The target is a DUF2489 domain-containing protein from Gammaproteobacteria.

Target sequence: MEKMSHAEYIEQLQHEAGRVAVATVAGNLDILEACWVLGPLLAQAELAPGDPDAHAIGQVCSELDGLPVGEARALWSSQALERLAPELESLKRWALQLAMPAIQSVAARFGV

Starting antibody Fv, numbered sequentially along each chain: VH: EVQLVQSGAEVKKPGASVKVSCKASGYTSSLYNLYWVRQAPGQGLEWIGEIDQYYGSTNFNEKFKSRATLTVDTSTSTAYLELSSLRSEDTAVYYCARLPFFSYWGQGTLVTVSS VL: DIQMTQSPSSLSASVGDRVTITCKASQNIGPFLAWFQQKPGKAPKGLIYSTDDLQSGVPSRFSGSGSGTDFTLTISSLQPEDFATYYCQQNGPGHLTFGQGTKVEIK

Structure prediction before any mutation:
Amino acid sequence: MEKMSHAEYIEQLQHEAGRVAVATVAGNLDILEACWVLGPLLAQAELAPGDPDAHAIGQVCSELDGLPVGEARALWSSQALERLAPELESLKRWALQLAMPAIQSVAARFGV
Amino acid sequence: EVQLVQSGAEVKKPGASVKVSCKASGYTSSLYNLYWVRQAPGQGLEWIGEIDQYYGSTNFNEKFKSRATLTVDTSTSTAYLELSSLRSEDTAVYYCARLPFFSYWGQGTLVTVSS
Amino acid sequence: DIQMTQSPSSLSASVGDRVTITCKASQNIGPFLAWFQQKPGKAPKGLIYSTDDLQSGVPSRFSGSGSGTDFTLTISSLQPEDFATYYCQQNGPGHLTFGQGTKVEIK
Repeated sequence: MEKMSHAEYIEQLQHEAGRVAVATVAGNLDILEACWVLGPLLAQAELAPGDPDAHAIGQVCSELDGLPVGEARALWSSQALERLAPELESLKRWALQLAMPAIQSVAARFGV
Repeated sequence: EVQLVQSGAEVKKPGASVKVSCKASGYTSSLYNLYWVRQAPGQGLEWIGEIDQYYGSTNFNEKFKSRATLTVDTSTSTAYLELSSLRSEDTAVYYCARLPFFSYWGQGTLVTVSS
Repeated sequence: DIQMTQSPSSLSASVGDRVTITCKASQNIGPFLAWFQQKPGKAPKGLIYSTDDLQSGVPSRFSGSGSGTDFTLTISSLQPEDFATYYCQQNGPGHLTFGQGTKVEIK
């Protein structure tokens, strides 16, 4: 495999963000999980300063710290998840309002 | 679970700079935004700006953009607000906070600017 | 920037009174409105996020309503510990802004 240039690496991050965003719009990925993945991708993708999509998705991602998203979910008991469920549902409702427009935009900007 | 601990009170002269620290604990650390807000005596809350702890990108209230610097030291989980060219009207309690969905605030740092 | 205007700036009320504080945004902010309580010498405390969702541990006498540009905080039966200053905050994408505050005083 030939070495990847910096520009090719950035393009790969943007393409991956596009794939995740398309899957989310299609209903194939939960919005909290999507923001948990997209936050770091967009932060590293060298978007223009103040990019509104990266900012909105990053706000949601920031609120997910310490919550059962990604690999951490498997560490939580079913009883703990049940106790947290009402708060997670409120967070999901908030995240849909804040970040879904940004995810749709990311899908349009970088999706296939 | 999240705890924000700020540096102690400061007394400064006009024209000086101040650097307020905010040490975060209870985070998994590098994937959260930190907000800076101040409150002058007897006045309301005023947003200064925010910093993305992972990427270091910032977003400022235009009023402060030319004088405020936000930085993060990820190795110590500590964020910093530096405000330069201080004036008496910069006398305020300065807060760091996690916002907007979960609300956790530091204890505040009083900065007094007097000649 | 989005301006947030609270009404009234202050009010006097008795224990047991129903108190209503309003907050107007200079443009549509969707549901992205939070309410904070602050007592002298203390950091603000979150009460309500996303217009009408209570923070954990906040008594049910607090409620929020509204949408778009017009928002309301209601305290259904004022208690002695509720004498404080209340702030609204818009927190959608972009810059955060706070209302100027409403001081609730004992009559």

All structures and outcomes here are computed, and none has been checked by experiment.

## Mutant 1: light-chain S50D

Light-chain S50D makes predicted binding much weaker. The serine, in CDR-L2, only grazes target W94, and the aspartate version yields no reliable pose. A charge beside that ring may be unwelcome, but so faint a contact explains little.

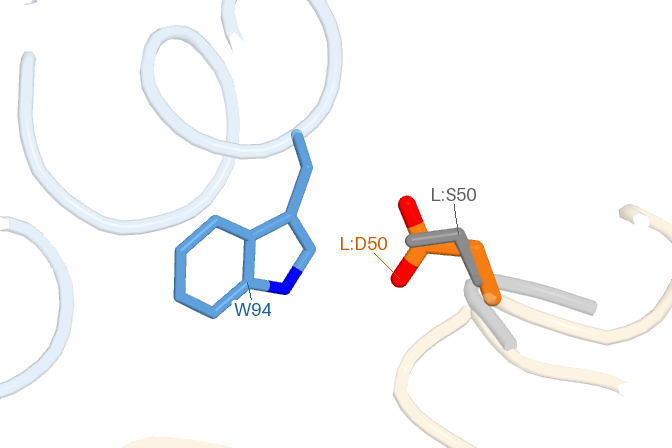
Light-chain S50D near target W94, with the old side chain gray, the new one orange and target residues blue. Throughout, dashed lines are the polar contacts of just the one model drawn; only those that persist from model to model count as bonds in the text.

## Mutant 2: heavy-chain Y55N and P100G, light-chain G94I

With heavy-chain Y55N and P100G plus light-chain G94I, predicted binding is much weaker. In the parent sequence, Y55 rests on target A43, P100 rests on target W94, and G94 brushes target H55. The mutant cannot be placed confidently, and no single change can be blamed.

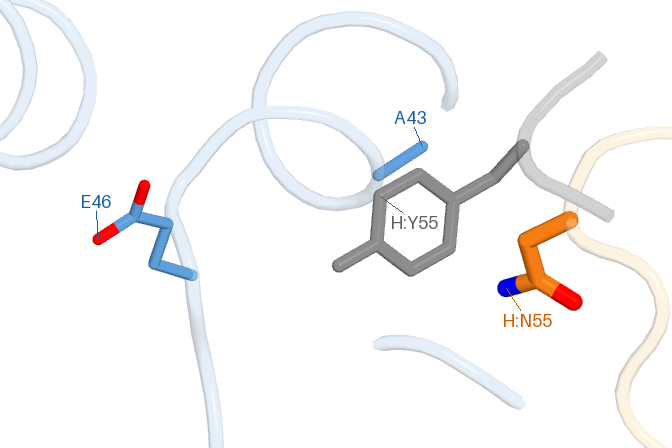
Heavy-chain Y55N with target A43 and E46.

## Mutant 3: light-chain D53N

Light-chain D53N weakens predicted binding. The CDR-L2 aspartate forms a salt bridge with target R93, while the neutral asparagine finds no lasting partner. The lost charge pair probably matters, although a backbone hydrogen bond from heavy-chain T28 to target D65 also disappears.

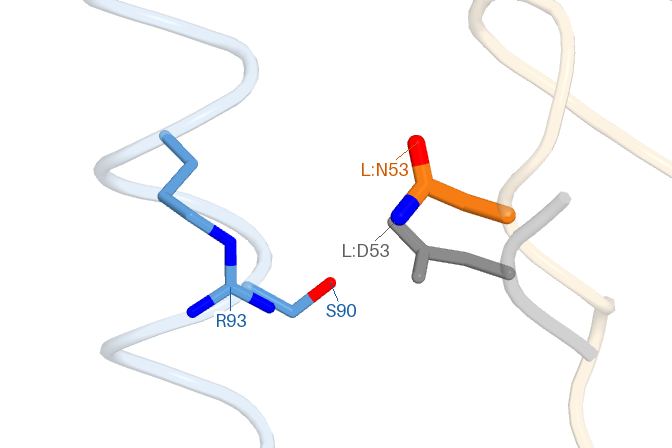
Light-chain D53N with target S90 and R93.

## Mutant 4: heavy-chain E50L and P100H

Combining heavy-chain E50L and P100H gives weaker predicted binding. E50, in CDR-H2, hydrogen-bonds to target H55, which a leucine side chain cannot do, and histidine adds bulk where P100 meets target W94. Either could hurt, but there is no dependable pose to inspect.

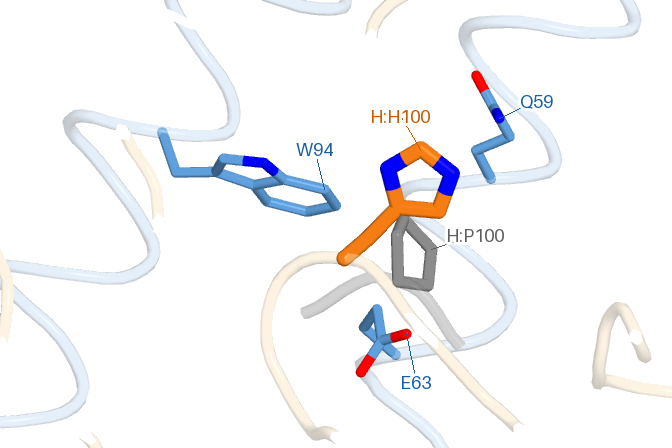
Heavy-chain P100H with target Q59, E63 and W94.

## Mutant 5: heavy-chain F102L

For heavy-chain F102L, predicted binding is weaker. This CDR-H3 phenylalanine lies against target E63, L67 and E87, and its backbone hydrogen-bonds to E63. Leucine keeps the hydrophobic character, yet the mutant's pose is uncertain, leaving the cause open.

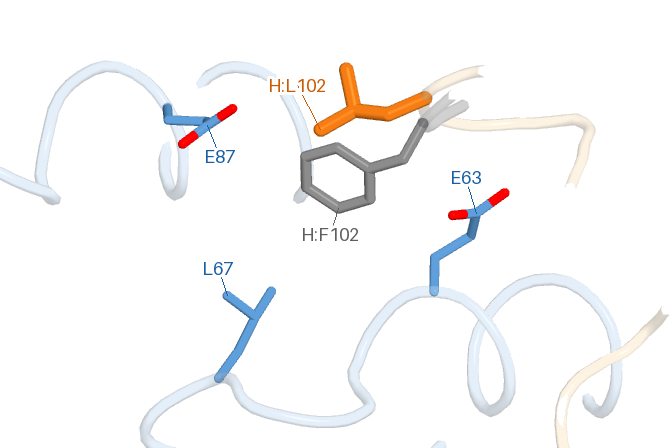
Heavy-chain F102L, laid onto the parent's pose, with target E63, L67 and E87.

## Mutant 6: heavy-chain Y32W

Heavy-chain Y32W leaves predicted binding about the same. Both rings sit against target S62, so the larger one apparently fits in CDR-H1 without adding anything. The starting design remains the parent sequence.

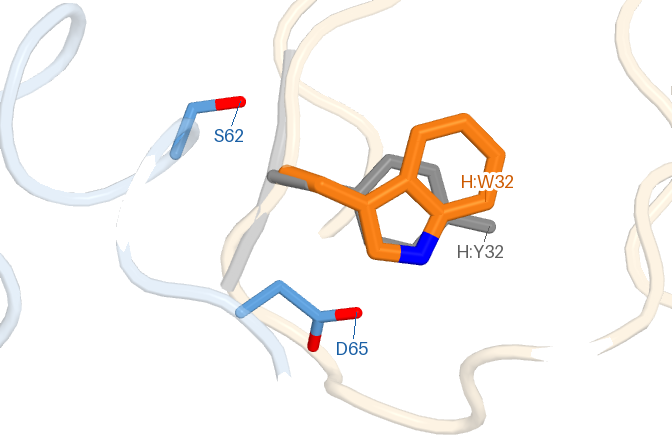
Heavy-chain Y32W with target S62 and D65.

## Mutant 7: heavy-chain L31R

Heavy-chain L31R makes predicted binding stronger. The CDR-H1 leucine simply packs against target W36. Arginine keeps that contact, reaches target P40 and hydrogen-bonds to the W36 backbone, so its long stem and polar tip both seem useful. The gain comes even though this model loses the heavy-chain T28 backbone bond to target D65 and the heavy-chain R98 salt bridge to target E63. This becomes the parent sequence.

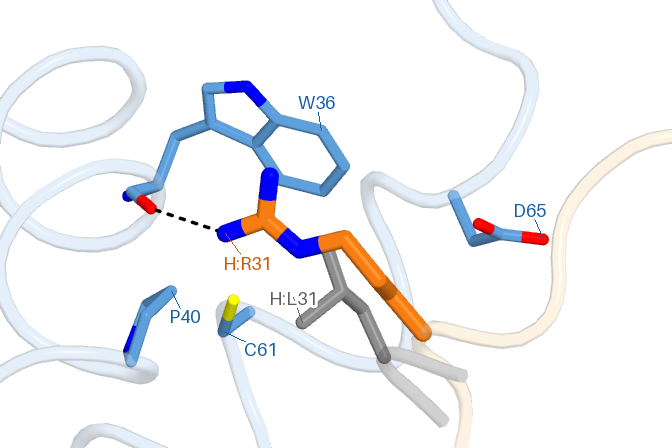
Heavy-chain L31R with target W36, P40, C61 and D65.

## Mutant 8: heavy-chain S29T and N33Y

Adding heavy-chain S29T and N33Y strengthens predicted binding. T29 retains the serine's hydrogen bond to target D65 and adds a backbone bond to it. Y33 preserves the backbone bond to target S62 while spreading its ring over target G58 and Q59, where the glycine leaves an open patch of helix. Either change could be responsible, and both are carried forward.

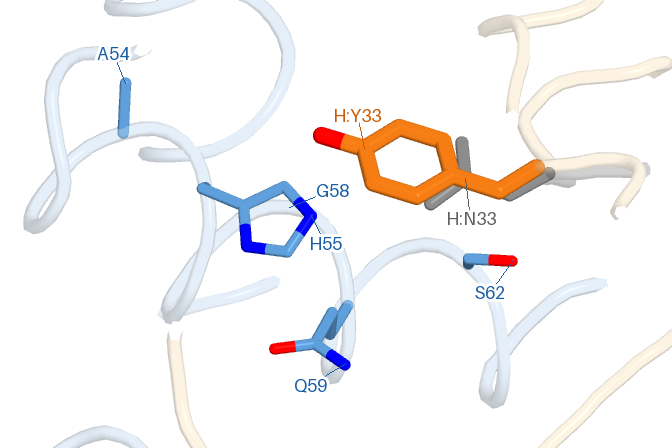
Heavy-chain N33Y with target A54, H55, G58, Q59 and S62.

## Mutant 9: heavy-chain R98G

After heavy-chain R98G, predicted binding is much weaker. In the parent sequence, this CDR-H3 arginine forms a salt bridge with target E63 and hydrogen-bonds to the backbone of target S62 and E63. Glycine replaces none of this. Heavy-chain Y32, P100 and F101 lose packing too, suggesting that R98 helps seat the surrounding loops.

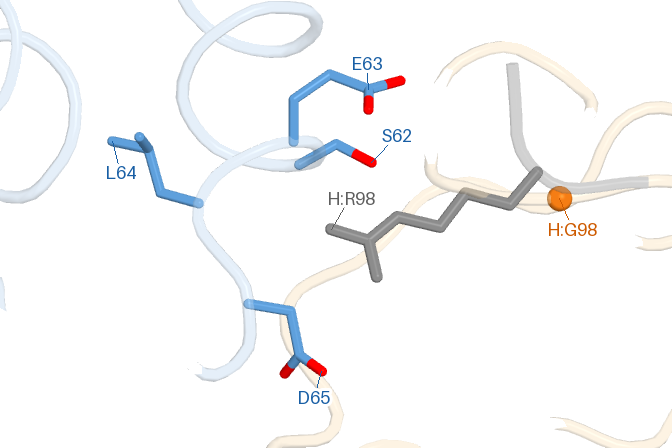
Heavy-chain R98G with target S62, E63, L64 and D65.

## Mutant 10: heavy-chain R31Y, light-chain P31Y and G92K

Heavy-chain R31Y with light-chain P31Y and G92K weakens predicted binding considerably. Heavy-chain Y31 abandons target W36 and P40 for target G39, A43, G58 and C61. Light-chain Y31 packs more fully on target Q97, while K92 loses the glycine's faint contact with target Q59 and L98. The new packing evidently does not compensate, though the individual effects cannot be separated.

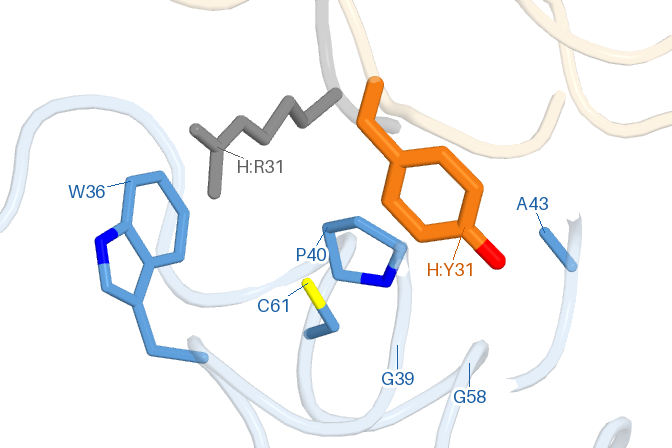
Heavy-chain R31Y with target W36, G39, P40, A43, G58 and C61.

## Mutant 11: light-chain Y49F and G94H

With light-chain Y49F and G94H, predicted binding is essentially unchanged. Without its hydroxyl, framework position 49 gives up a hydrogen bond to target S90 and leans on target W94. Light-chain D53 now bonds to S90, possibly offsetting the loss. H94, like the glycine, only skims target H55. Neither change is kept.

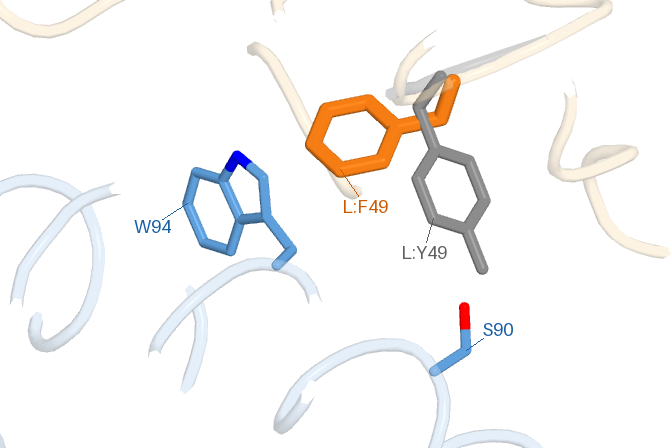
Light-chain Y49F with target S90 and W94.

## Mutant 12: heavy-chain F101L and F102L

The heavy-chain pair F101L and F102L gives much weaker predicted binding. L101 still touches target E63, L91 and W94, but loses target S90 and the backbone bond to E63. L102 keeps its backbone bond but no longer packs on target E63 and L67. F102L is already unfavorable alone in mutant 5, so the larger drop only suggests that position 101 needs its ring.

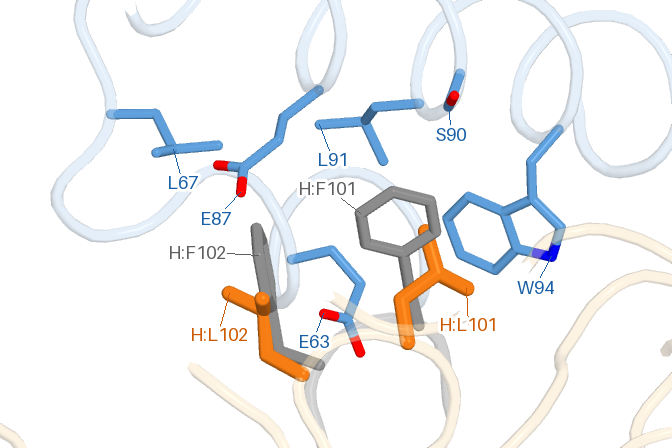
Heavy-chain F101L and F102L with target E63, L67, E87, S90, L91 and W94.

## Mutant 13: heavy-chain D52F, P100G and F102S

Heavy-chain D52F, P100G and F102S together make predicted binding much stronger. D52 hardly reaches target A43, whereas phenylalanine covers target G39, A43 and G58, small residues that leave room for a ring. G100 gives up most contact with target W94. S102 trades packing for a side-chain hydrogen bond to target E63, something leucine cannot offer. Heavy-chain Y33 also shifts toward target H55. The credit cannot be divided, and all three changes enter the parent sequence.

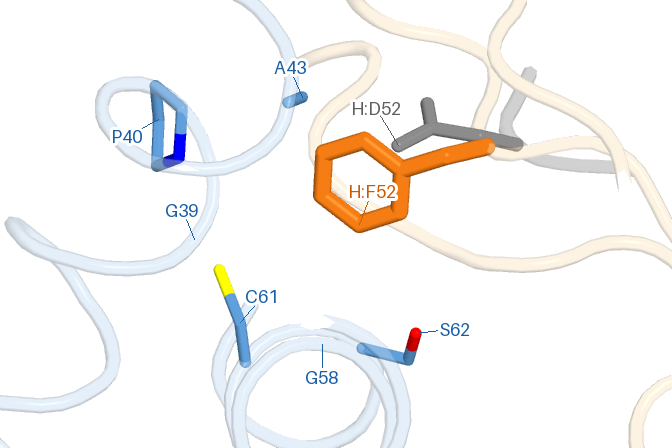
Heavy-chain D52F with target G39, P40, A43, G58, C61 and S62.

## Mutant 14: heavy-chain Y55N

With heavy-chain Y55N on its own, predicted binding is stronger, and the change is kept. Tyrosine packs on target A43 and Q44, while asparagine stays against A43 and hydrogen-bonds to its backbone. Heavy-chain Y54 gains contact with A43 and heavy-chain N59 bonds to target H55, so CDR-H2 may settle better. The same change appears in mutant 2, where its companions or the different background presumably account for the drop.

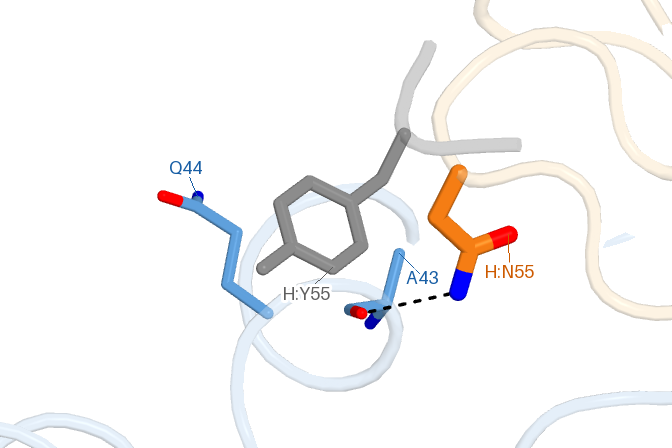
Heavy-chain Y55N with target A43 and Q44.

## Mutant 15: heavy-chain Y33I, Y35G and S102D

Introducing heavy-chain Y33I, Y35G and S102D leaves predicted binding much weaker. I33 touches target Q59 and S62 instead of H55 and G58, and G35 loses a marginal contact with Q59. D102 drops the side-chain bond to target E63 and brings a negative charge near target E87. Repulsion and lost ring packing are both plausible causes.

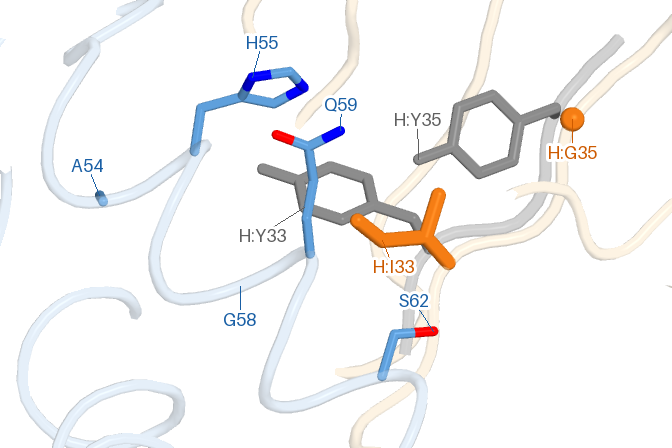
Heavy-chain Y33I and Y35G with target A54, H55, G58, Q59 and S62.

## Mutant 16: heavy-chain Y32D

Heavy-chain Y32D sharply weakens predicted binding. Aspartate still touches target S62, but heavy-chain T28 and T29 lose hydrogen bonds to target D65, and heavy-chain R98 loses its salt bridge to target E63. Since tryptophan is tolerated here, the likely problem is swapping a ring for an acid near an acidic patch.

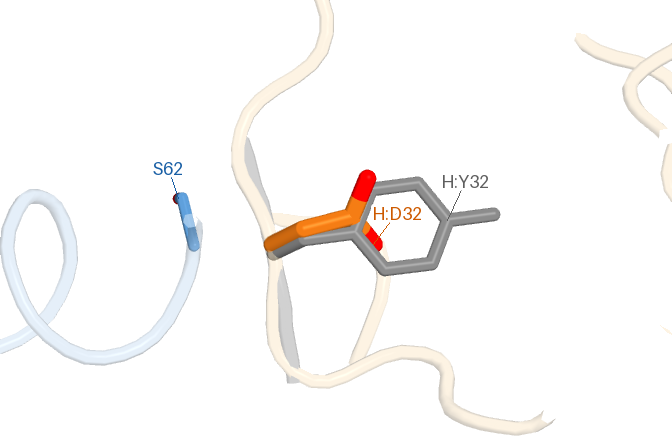
Heavy-chain Y32D with target S62.

## The overall design and what the predictions favor

The best design is mutant 14, carrying heavy-chain S29T, L31R, N33Y, D52F, Y55N, P100G and F102S with the original light chain. Its modelled interface is confident, and its predicted binding is much stronger than the starting design's.

Final sequence: VH: EVQLVQSGAEVKKPGASVKVSCKASGYTTSRYYLYWVRQAPGQGLEWIGEIFQYNGSTNFNEKFKSRATLTVDTSTSTAYLELSSLRSEDTAVYYCARLGFSSYWGQGTLVTVSS VL: DIQMTQSPSSLSASVGDRVTITCKASQNIGPFLAWFQQKPGKAPKGLIYSTDDLQSGVPSRFSGSGSGTDFTLTISSLQPEDFATYYCQQNGPGHLTFGQGTKVEIK

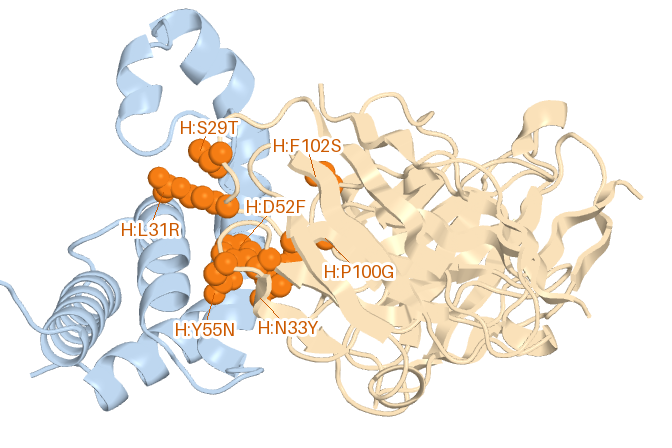
The final complex, with the target pale blue, the binder pale orange and side chains that differ from the start as orange spheres.

The predictions favor hydrogen-bond donors and positive charge against target E63 and D65, supplied by heavy-chain T28, T29, R98 and S102. Heavy-chain position 31 does well with arginine reaching target W36 and P40, and position 55 with asparagine at the target A43 backbone.

Aromatic rings are favored at heavy-chain 32 against target S62, at 33 and 52 over the patch formed by target A43, H55 and G58, and at 101 against target L91 and W94. The evidence for 33, 52 and 101 comes only from combined changes. Heavy-chain E50 pairs with target H55, and light-chain F32 covers target W94, Q97 and L98.

The predictions argue against removing heavy-chain R98, neutralizing light-chain D53 or putting leucine at heavy-chain 102. They also disfavor aspartate at heavy-chain 32, at light-chain 50 and, less certainly, at heavy-chain 102.